The target was a YCII-related domain-containing protein.

Target sequence: MPMFAFICRDGGDKSEARRTHLIEHLRYVESIVDHMVVGGPCPPTAPFDLRQFEASLMVYKAETMSQARELLENDPYYKNKIWDSVETLLFNPVAGTYIGGTTWDIVDGQMIRKANAQTAE

Starting nanobody, numbered sequentially along the chain: QVQLQESGGGLVQAGGSLRLSCAASRSGVFMLQVNWYRQPPGMQRELVATIFGPFNTYYADSVKGRFTISRDRARNTVYLQMNSLKPEDTGVYYCNAEIVDFEEDDFGDYWGQGTQVTVSS

The two are predicted to dock like this:
Amino acid sequence: MPMFAFICRDGGDKSEARRTHLIEHLRYVESIVDHMVVGGPCPPTAPFDLRQFEASLMVYKAETMSQARELLENDPYYKNKIWDSVETLLFNPVAGTYIGGTTWDIVDGQMIRKANAQTAE
Amino acid sequence: QVQLQESGGGLVQAGGSLRLSCAASRSGVFMLQVNWYRQPPGMQRELVATIFGPFNTYYADSVKGRFTISRDRARNTVYLQMNSLKPEDTGVYYCNAEIVDFEEDDFGDYWGQGTQVTVSS
Repeated sequence: MPMFAFICRDGGDKSEARRTHLIEHLRYVESIVDHMVVGGPCPPTAPFDLRQFEASLMVYKAETMSQARELLENDPYYKNKIWDSVETLLFNPVAGTYIGGTTWDIVDGQMIRKANAQTAE
Repeated sequence: QVQLQESGGGLVQAGGSLRLSCAASRSGVFMLQVNWYRQPPGMQRELVATIFGPFNTYYADSVKGRFTISRDRARNTVYLQMNSLKPEDTGVYYCNAEIVDFEEDDFGDYWGQGTQVTVSS
């Protein structure tokens, strides 16, 4: 199933609005969590502050971009204009601890795909 | 209403260890972000450590490598393990948490009453 990443930027200080709609947002995320690959808020890096957020990264799995967009647009944070802008990406995860490392190996300087990688391409 | 209760403070010799605990008084709540602050004698309260989400921990430079914050989600409790204690670690330690109460459909920012830590030379 395809994966779609959304970089959702606050575009300013939305801290009070995020707090006001937090429980709605958490209940919504819970109701659609089977469609989420990963999601969470993005605090600023300078100055570092874990109580402030400048964005959210939301990654859904869906059959189509339109379906993934619907999941995003039904979020209370989208509906209440907390996210000022949204960048959309089709996402293909190939490496990371969340997917068990890499989808390949390097053996004697050669790249080999882990699953059925030695069969015909 | 939810209350935070700290425990584990006391008098300890320099080089010793203590483990502080911070527990929510009721089940059915979720601690989103939990902070440990301390107030040294005659000084302002300062952030010591933070746990945010399942993976993010942060430490003040003065305690990095000596203190460890951790969470036991089953007991709804956060710990501060303090090793290699120094006299300058003396102060009142406060637990602070943002808590979501899904039963009451509410969330807020909560403080414990504080626990005294005294490190003698």

All structures and outcomes described here were computed, and none was measured.

## Step 1: Three aromatic residues

Relative to the starting parent, Phe52→Arg + Tyr58→Arg + Phe107→His was predicted to disfavor complex formation. In the parent, Phe52 lay against target Pro41, Leu50 and Phe53, Tyr58 against target Phe48, and Phe107 against target Arg19, Leu22 and Ile23. The variant could not be placed reliably, perhaps because polar side chains suited these largely nonpolar patches poorly, and it was dropped.

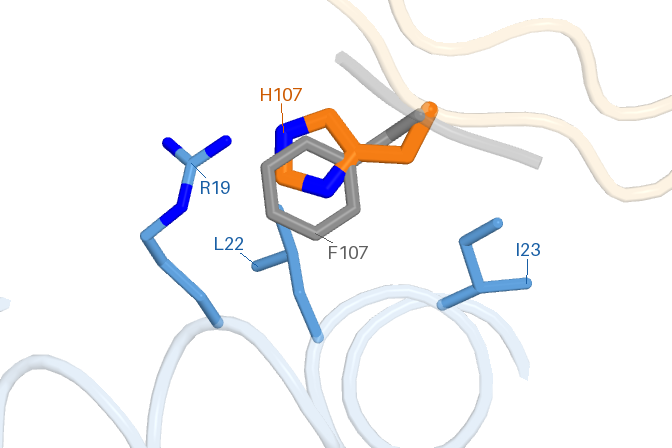
Binder Phe107→His, with the old side chain in gray, the new one in orange, and target Arg19, Leu22 and Ile23 in blue. Here and below, any dashes link polar atoms that lie close in one sampled model; the text follows the consensus of the predictions, so the two can differ.

## Step 2: Positions 58, 96 and 109

The computed verdict on Tyr58→Val + Asn96→Trp + Asp109→Asn was greatly reduced binding, so the parent stayed. Target Arg51 had been held by a hydrogen bond from binder Asn96 and a salt bridge from Asp109. No dependable complex emerged, but crowding this arginine, removing its countercharge or losing the ring beside target Phe48 could each have contributed.

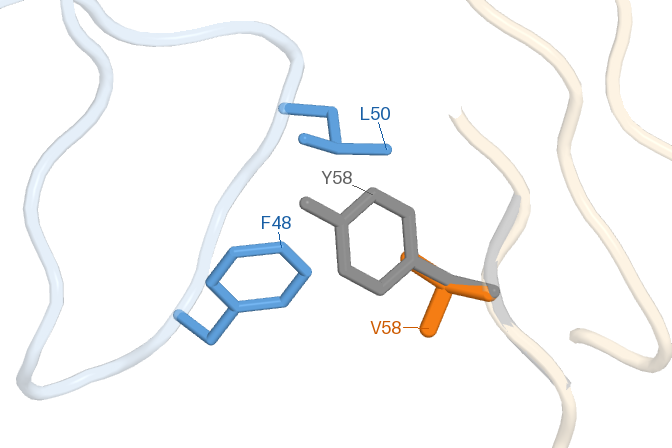
Binder Tyr58→Val, superimposed on the parent's pose, beside target Phe48 and Leu50.

## Step 3: Position 103

The predicted affinity of Glu103→Asp was essentially unaltered, and the mutation was not kept. Neither acid at this CDR3 position made a lasting contact with the target, which probably explained why its length mattered little.

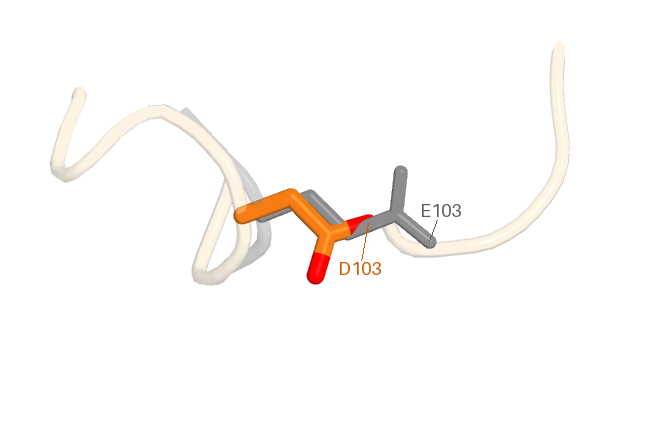
Binder Glu103→Asp, with no target residue near enough to be drawn.

## Step 4: Positions 50, 58 and 106

Applied to the parent, Thr50→Trp + Tyr58→Ile + Asp106→Ile was modelled as binding-neutral and was not adopted. Binder Thr50 had only grazed target Leu50, whereas Trp50 rested on target Leu50 and Arg51. Binder Ile58 met the same residues, in place of the tyrosine's contact with target Phe48, while position 106 stayed at the edge of target Ile23. Gains and losses in packing may have cancelled.

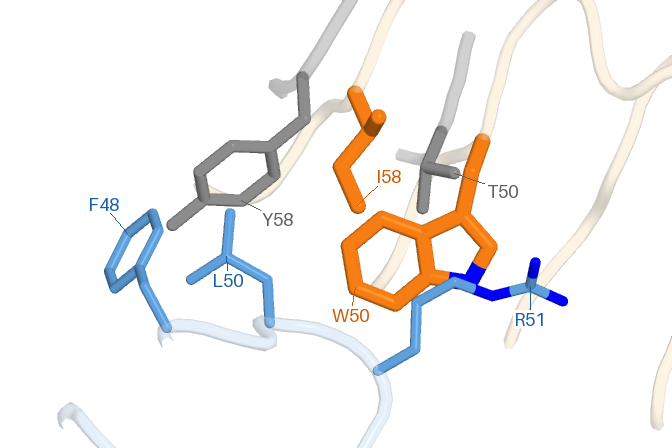
Binder Thr50→Trp + Tyr58→Ile with target Phe48, Leu50 and Arg51.

## Step 5: Positions 52, 98 and 102

The Phe52→Ile + Glu98→Pro + Phe102→Tyr variant was predicted to bind far less strongly than the parent and was discarded. Binder Glu98 had formed a salt bridge with target Arg19, and Phe102 had covered target Leu26 and Arg27, with a backbone hydrogen bond to the latter. The variant's placement was uncertain. Proline may have distorted CDR3, although either aromatic mutation could also have been responsible.

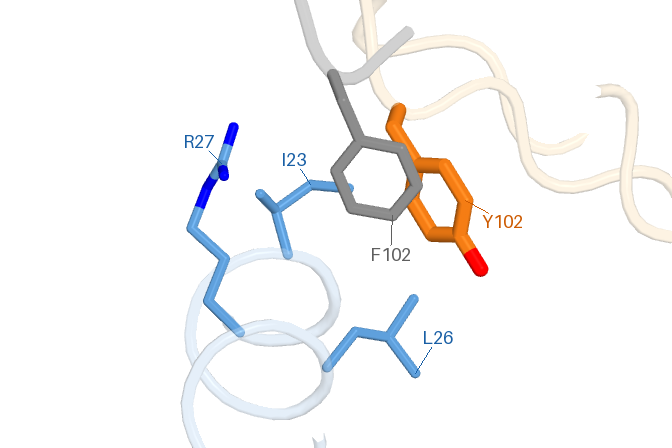
Binder Phe102→Tyr near target Ile23, Leu26 and Arg27.

## Step 6: Position 98

Glu98→Trp seemed, in the prediction, to leave complex formation about unaffected, and the parent was retained. The salt bridge to target Arg19 gave way to packing against target Arg51 and Phe53. Meanwhile, target Ile23 gained contact with binder Val100 and Phe102 and lost it with Phe107. The original ion pair thus appeared replaceable, at least when a large ring supplied other contacts.

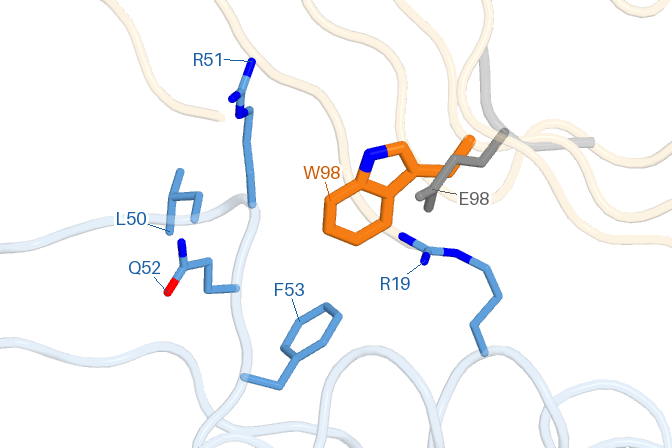
Binder Glu98→Trp among target Arg19, Leu50, Arg51, Gln52 and Phe53.

## Step 7: Positions 58, 102 and 107

For Tyr58→Lys + Phe102→Asn + Phe107→Ile, the verdict was sharply reduced predicted binding, and the set was abandoned. It removed the binder rings facing target Phe48 and the target helix from Arg19 to Arg27, and no credible pose remained. Loss of broad nonpolar surface was a plausible cause, though no single mutation could be blamed.

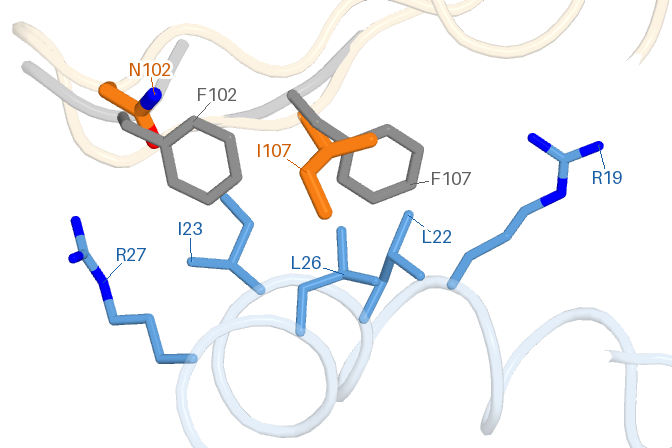
Binder Phe102→Asn + Phe107→Ile, overlaid on the parent's pose, with target Arg19, Leu22, Ile23, Leu26 and Arg27.

## Step 8: Larger side chains

Modelled affinity for Gln33→Tyr + Tyr58→Trp + Phe102→Trp was compromised, leaving the parent in place. Binder Gln33 had leaned on target Leu50, while Tyr58 and Phe102 already lay against the target's loop and helix, respectively. The larger replacements may have overfilled these sites, but the variant's position was too uncertain to show it.

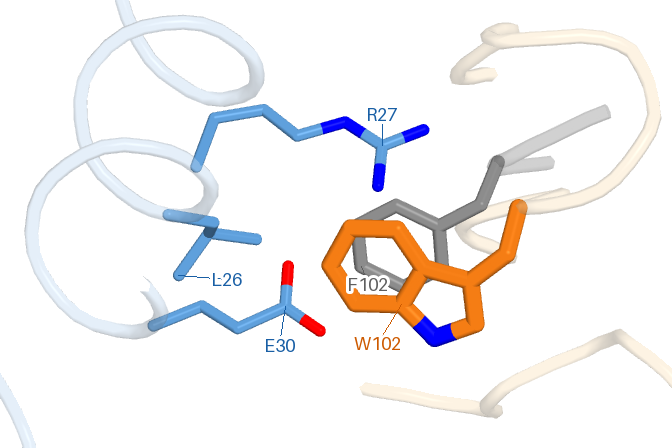
Binder Phe102→Trp beside target Leu26, Arg27 and Glu30.

## Step 9: Charged residues of CDR3

Applied to the parent, Glu98→Asp + Asp106→Lys + Asp109→Glu was predicted to favor binding, and the variant became the new parent. The shorter binder Asp98 paired with target Arg51 instead of Arg19, while the longer Glu109 kept its salt bridge to Arg51 and also packed against it. Binder Lys106 merely brushed target Ile23, as the aspartate had. Concentrating negative charge around target Arg51 was a likely explanation, although the mutations were not separated.

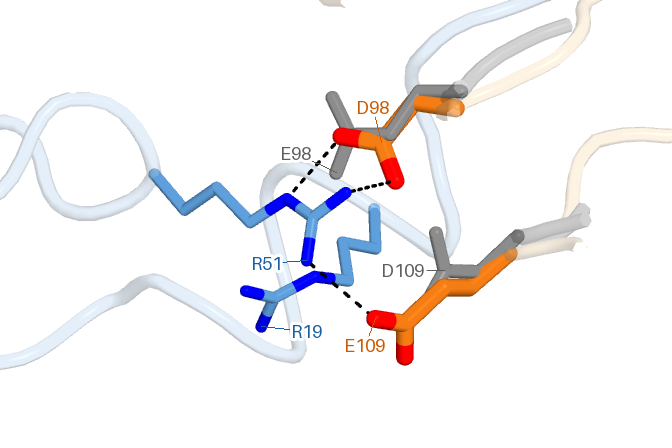
Binder Glu98→Asp + Asp109→Glu with target Arg19 and Arg51.

## Step 10: Positions 58, 105 and 109

The Tyr58→Phe + Asp105→Gly + Glu109→Pro variant was computed to bind much less strongly than the parent and was set aside. It lacked the acids that had paired with target Arg27 and Arg51, and it found no well-defined pose. Glycine and proline could also have reshaped CDR3, so the effect of losing the hydroxyl near target Phe48 remained unknown.

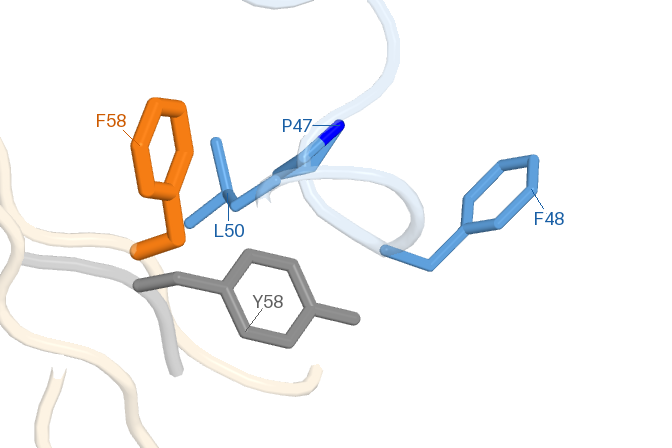
Binder Tyr58→Phe near target Pro47, Phe48 and Leu50.

## Step 11: Aliphatic residues in CDR3

Relative to the parent, Asp98→Ala + Phe102→Leu + Phe107→Leu was predicted to strongly disfavor complex formation and was not retained. Alanine could not continue the salt bridge to target Arg51, and leucine, though hydrophobic, offered less surface than phenylalanine to the target helix. Without a trustworthy complex, both explanations remained open.

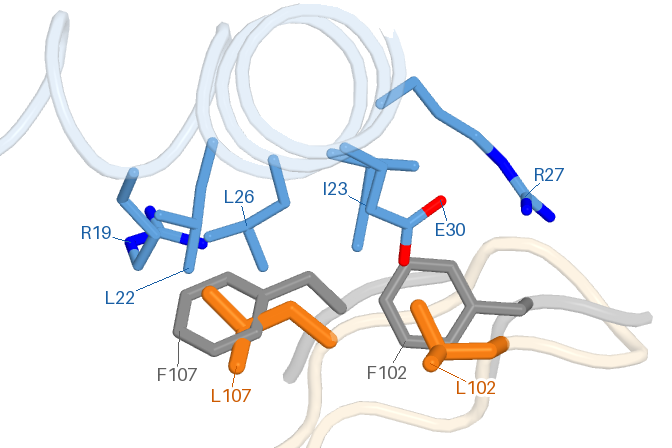
Binder Phe102→Leu + Phe107→Leu along target Arg19, Leu22, Ile23, Leu26, Arg27 and Glu30.

## Step 12: Positions 55, 58 and 98

The modelled verdict on Phe55→Ile + Tyr58→Val + Asp98→Ala was much weaker binding, and the parent stood. Branched side chains replaced the rings that had met target Tyr98 and Phe48, and the variant had no reliable placement. As in step 11, the acid at binder position 98 was lost, which suggested, without isolating it, a cost to leaving target Arg51 less well paired.

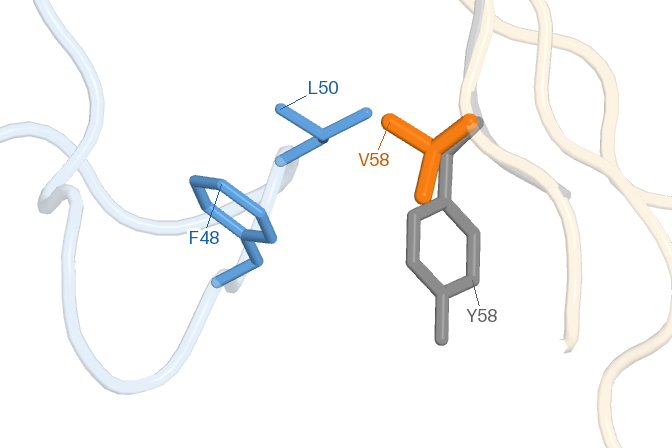
Binder Tyr58→Val, placed on the parent's pose, with target Phe48 and Leu50.

## Step 13: Positions 30, 33 and 96

Predicted affinity improved with Phe30→Leu + Gln33→Leu + Asn96→Gln, and all three mutations were carried forward. Binder Leu33 kept the contact with target Leu50 and extended it to Arg51, to which Gln96 preserved the hydrogen bond. Binder Leu30 lightly touched target Leu26, where the phenylalanine had made no persistent contact. Leucine at position 33 may have better matched target Leu50 and the arginine's aliphatic stem, but its share of the gain was not established.

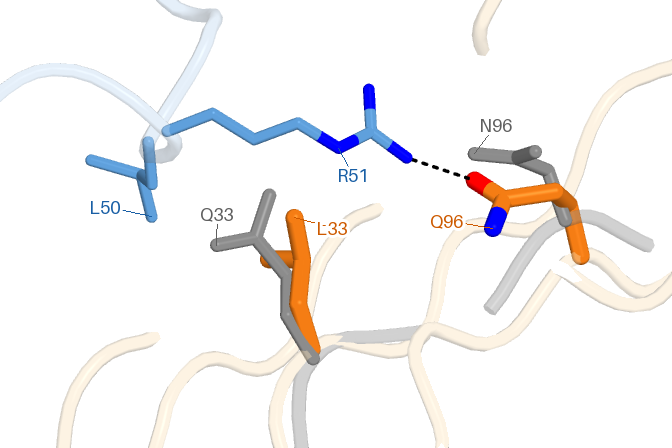
Binder Gln33→Leu + Asn96→Gln beside target Leu50 and Arg51.

## Step 14: Neighboring residues in CDR2

Introduced into the parent, Pro54→Ala + Phe55→Met + Asn56→Ser favored computed binding and was adopted. Binder Met55 took over the packing against target Tyr98, while positions 54 and 56 still made no stable target contact. Farther away, binder Phe102 regained the packing against target Arg27 seen in the starting design. CDR2 may have settled differently, but the local contacts did not explain the gain.

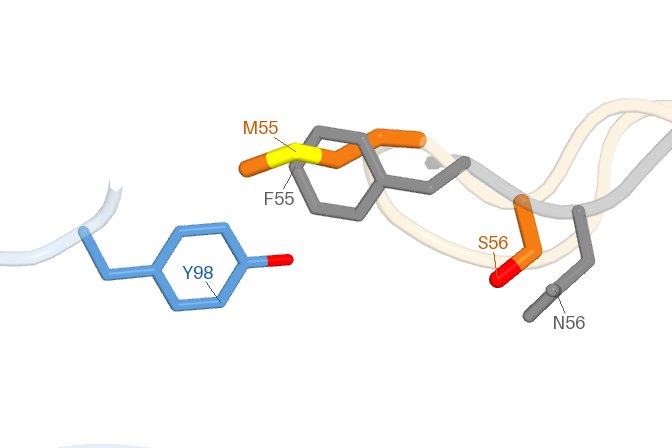
Binder Phe55→Met + Asn56→Ser near target Tyr98.

## Step 15: Positions 33, 100 and 105

The Leu33→Met + Val100→Ile + Asp105→Asn variant was predicted to bind far more weakly than the parent, which was kept. Binder Leu33 had fitted against target Leu50 and Arg51, Val100 against target Ile23 and Leu26, and Asp105 had paired with target Arg27. These conservative mutations left no convincing pose, possibly because the charge was removed or the packing sites tolerated little change of shape.

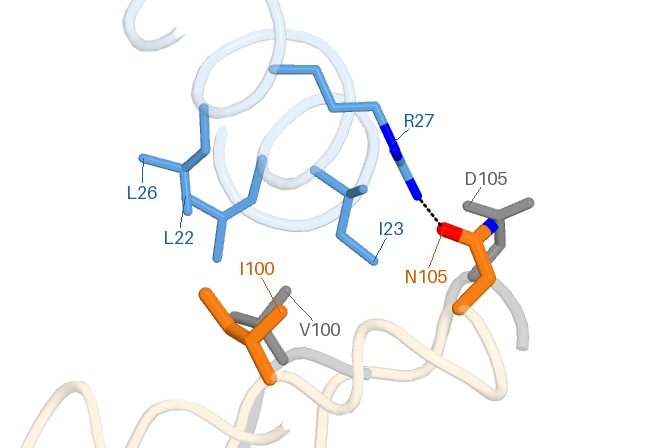
Binder Val100→Ile + Asp105→Asn with target Leu22, Ile23, Leu26 and Arg27.

## Step 16: Position 52

Relative to the parent, Phe52→Tyr was predicted to favor complex formation, and it was carried forward. The ring still sat against target Pro41, Leu50 and Phe53. Because this mutation was made alone, the gain could be assigned to the added hydroxyl, although no new contact accounted for it.

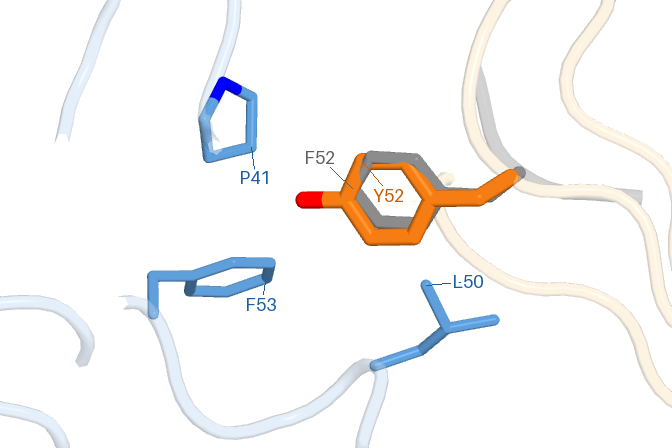
Binder Phe52→Tyr with target Pro41, Leu50 and Phe53.

## Step 17: Positions 96, 105 and 109

The verdict on Gln96→Asn + Asp105→Tyr + Glu109→Asp was a large fall in predicted binding, and the variant was rejected. Binder Asn96 and Asp109, both returns to starting residues, kept their hydrogen bond and salt bridge to target Arg51. Binder Tyr105 lay against target Ile23 and Arg27 but gave up the salt bridge, and Tyr52 lost contact with target Leu50. Packing may have been a poor substitute for the charge, consistent with the glycine and asparagine variants at position 105, though none was tested alone.

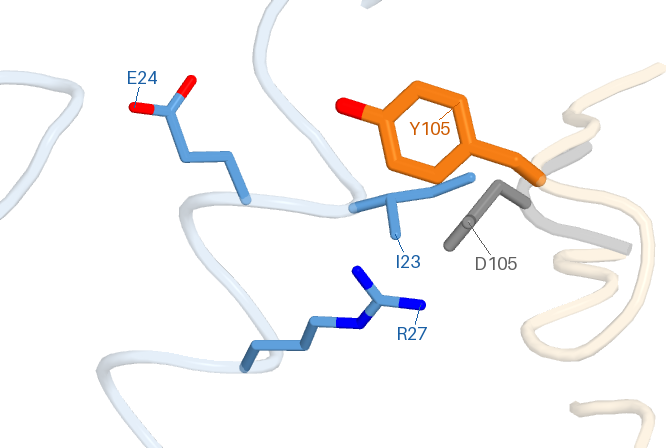
Binder Asp105→Tyr beside target Ile23, Glu24 and Arg27.

## The final design and the target's preferences

The best design was that of step 16, combining the mutations of steps 9, 13, 14 and 16. Its interface was modelled with confidence, and its predicted binding was far better than that of the starting nanobody.

Final sequence: QVQLQESGGGLVQAGGSLRLSCAASRSGVLMLLVNWYRQPPGMQRELVATIYGAMSTYYADSVKGRFTISRDRARNTVYLQMNSLKPEDTGVYYCQADIVDFEEDKFGEYWGQGTQVTVSS

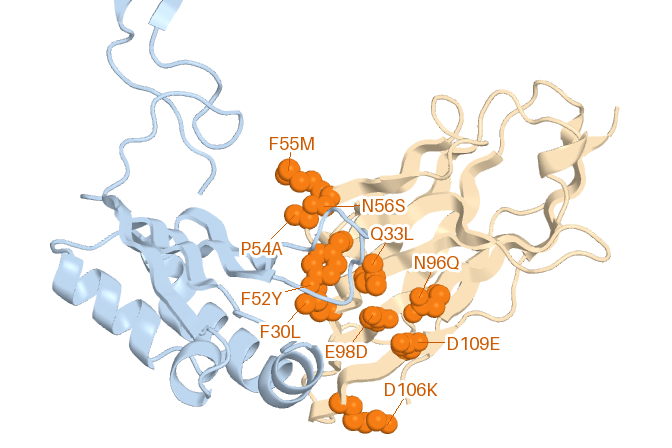
The final complex, with the target in pale blue, the binder in pale orange, and side chains that differ from the start as orange spheres.

The predictions favored a binder that surrounded target Arg51 with acids at positions 98 and 109, a hydrogen-bonding amide at 96 and a leucine at 33. In CDR2, they preferred tyrosine to phenylalanine at position 52, against target Pro41, Leu50 and Phe53. Binder Thr50 and Tyr58 added packing on target Leu50, with Tyr58 also covering target Phe48, while nonpolar Met55 sufficed against target Tyr98.

Along the target helix, the favored design kept Val100 on target Ile23 and Leu26, Phe102 on target Leu26 and Arg27, Phe107 on target Arg19 and Leu22, and Asp105 paired with target Arg27. The predictions disfavored variants that neutralized binder Asp105, put alanine at position 98, put proline at 98 or 109, or replaced Phe102 or Phe107. Each of those changes came with other mutations, so the cautions applied most firmly to the combinations tried.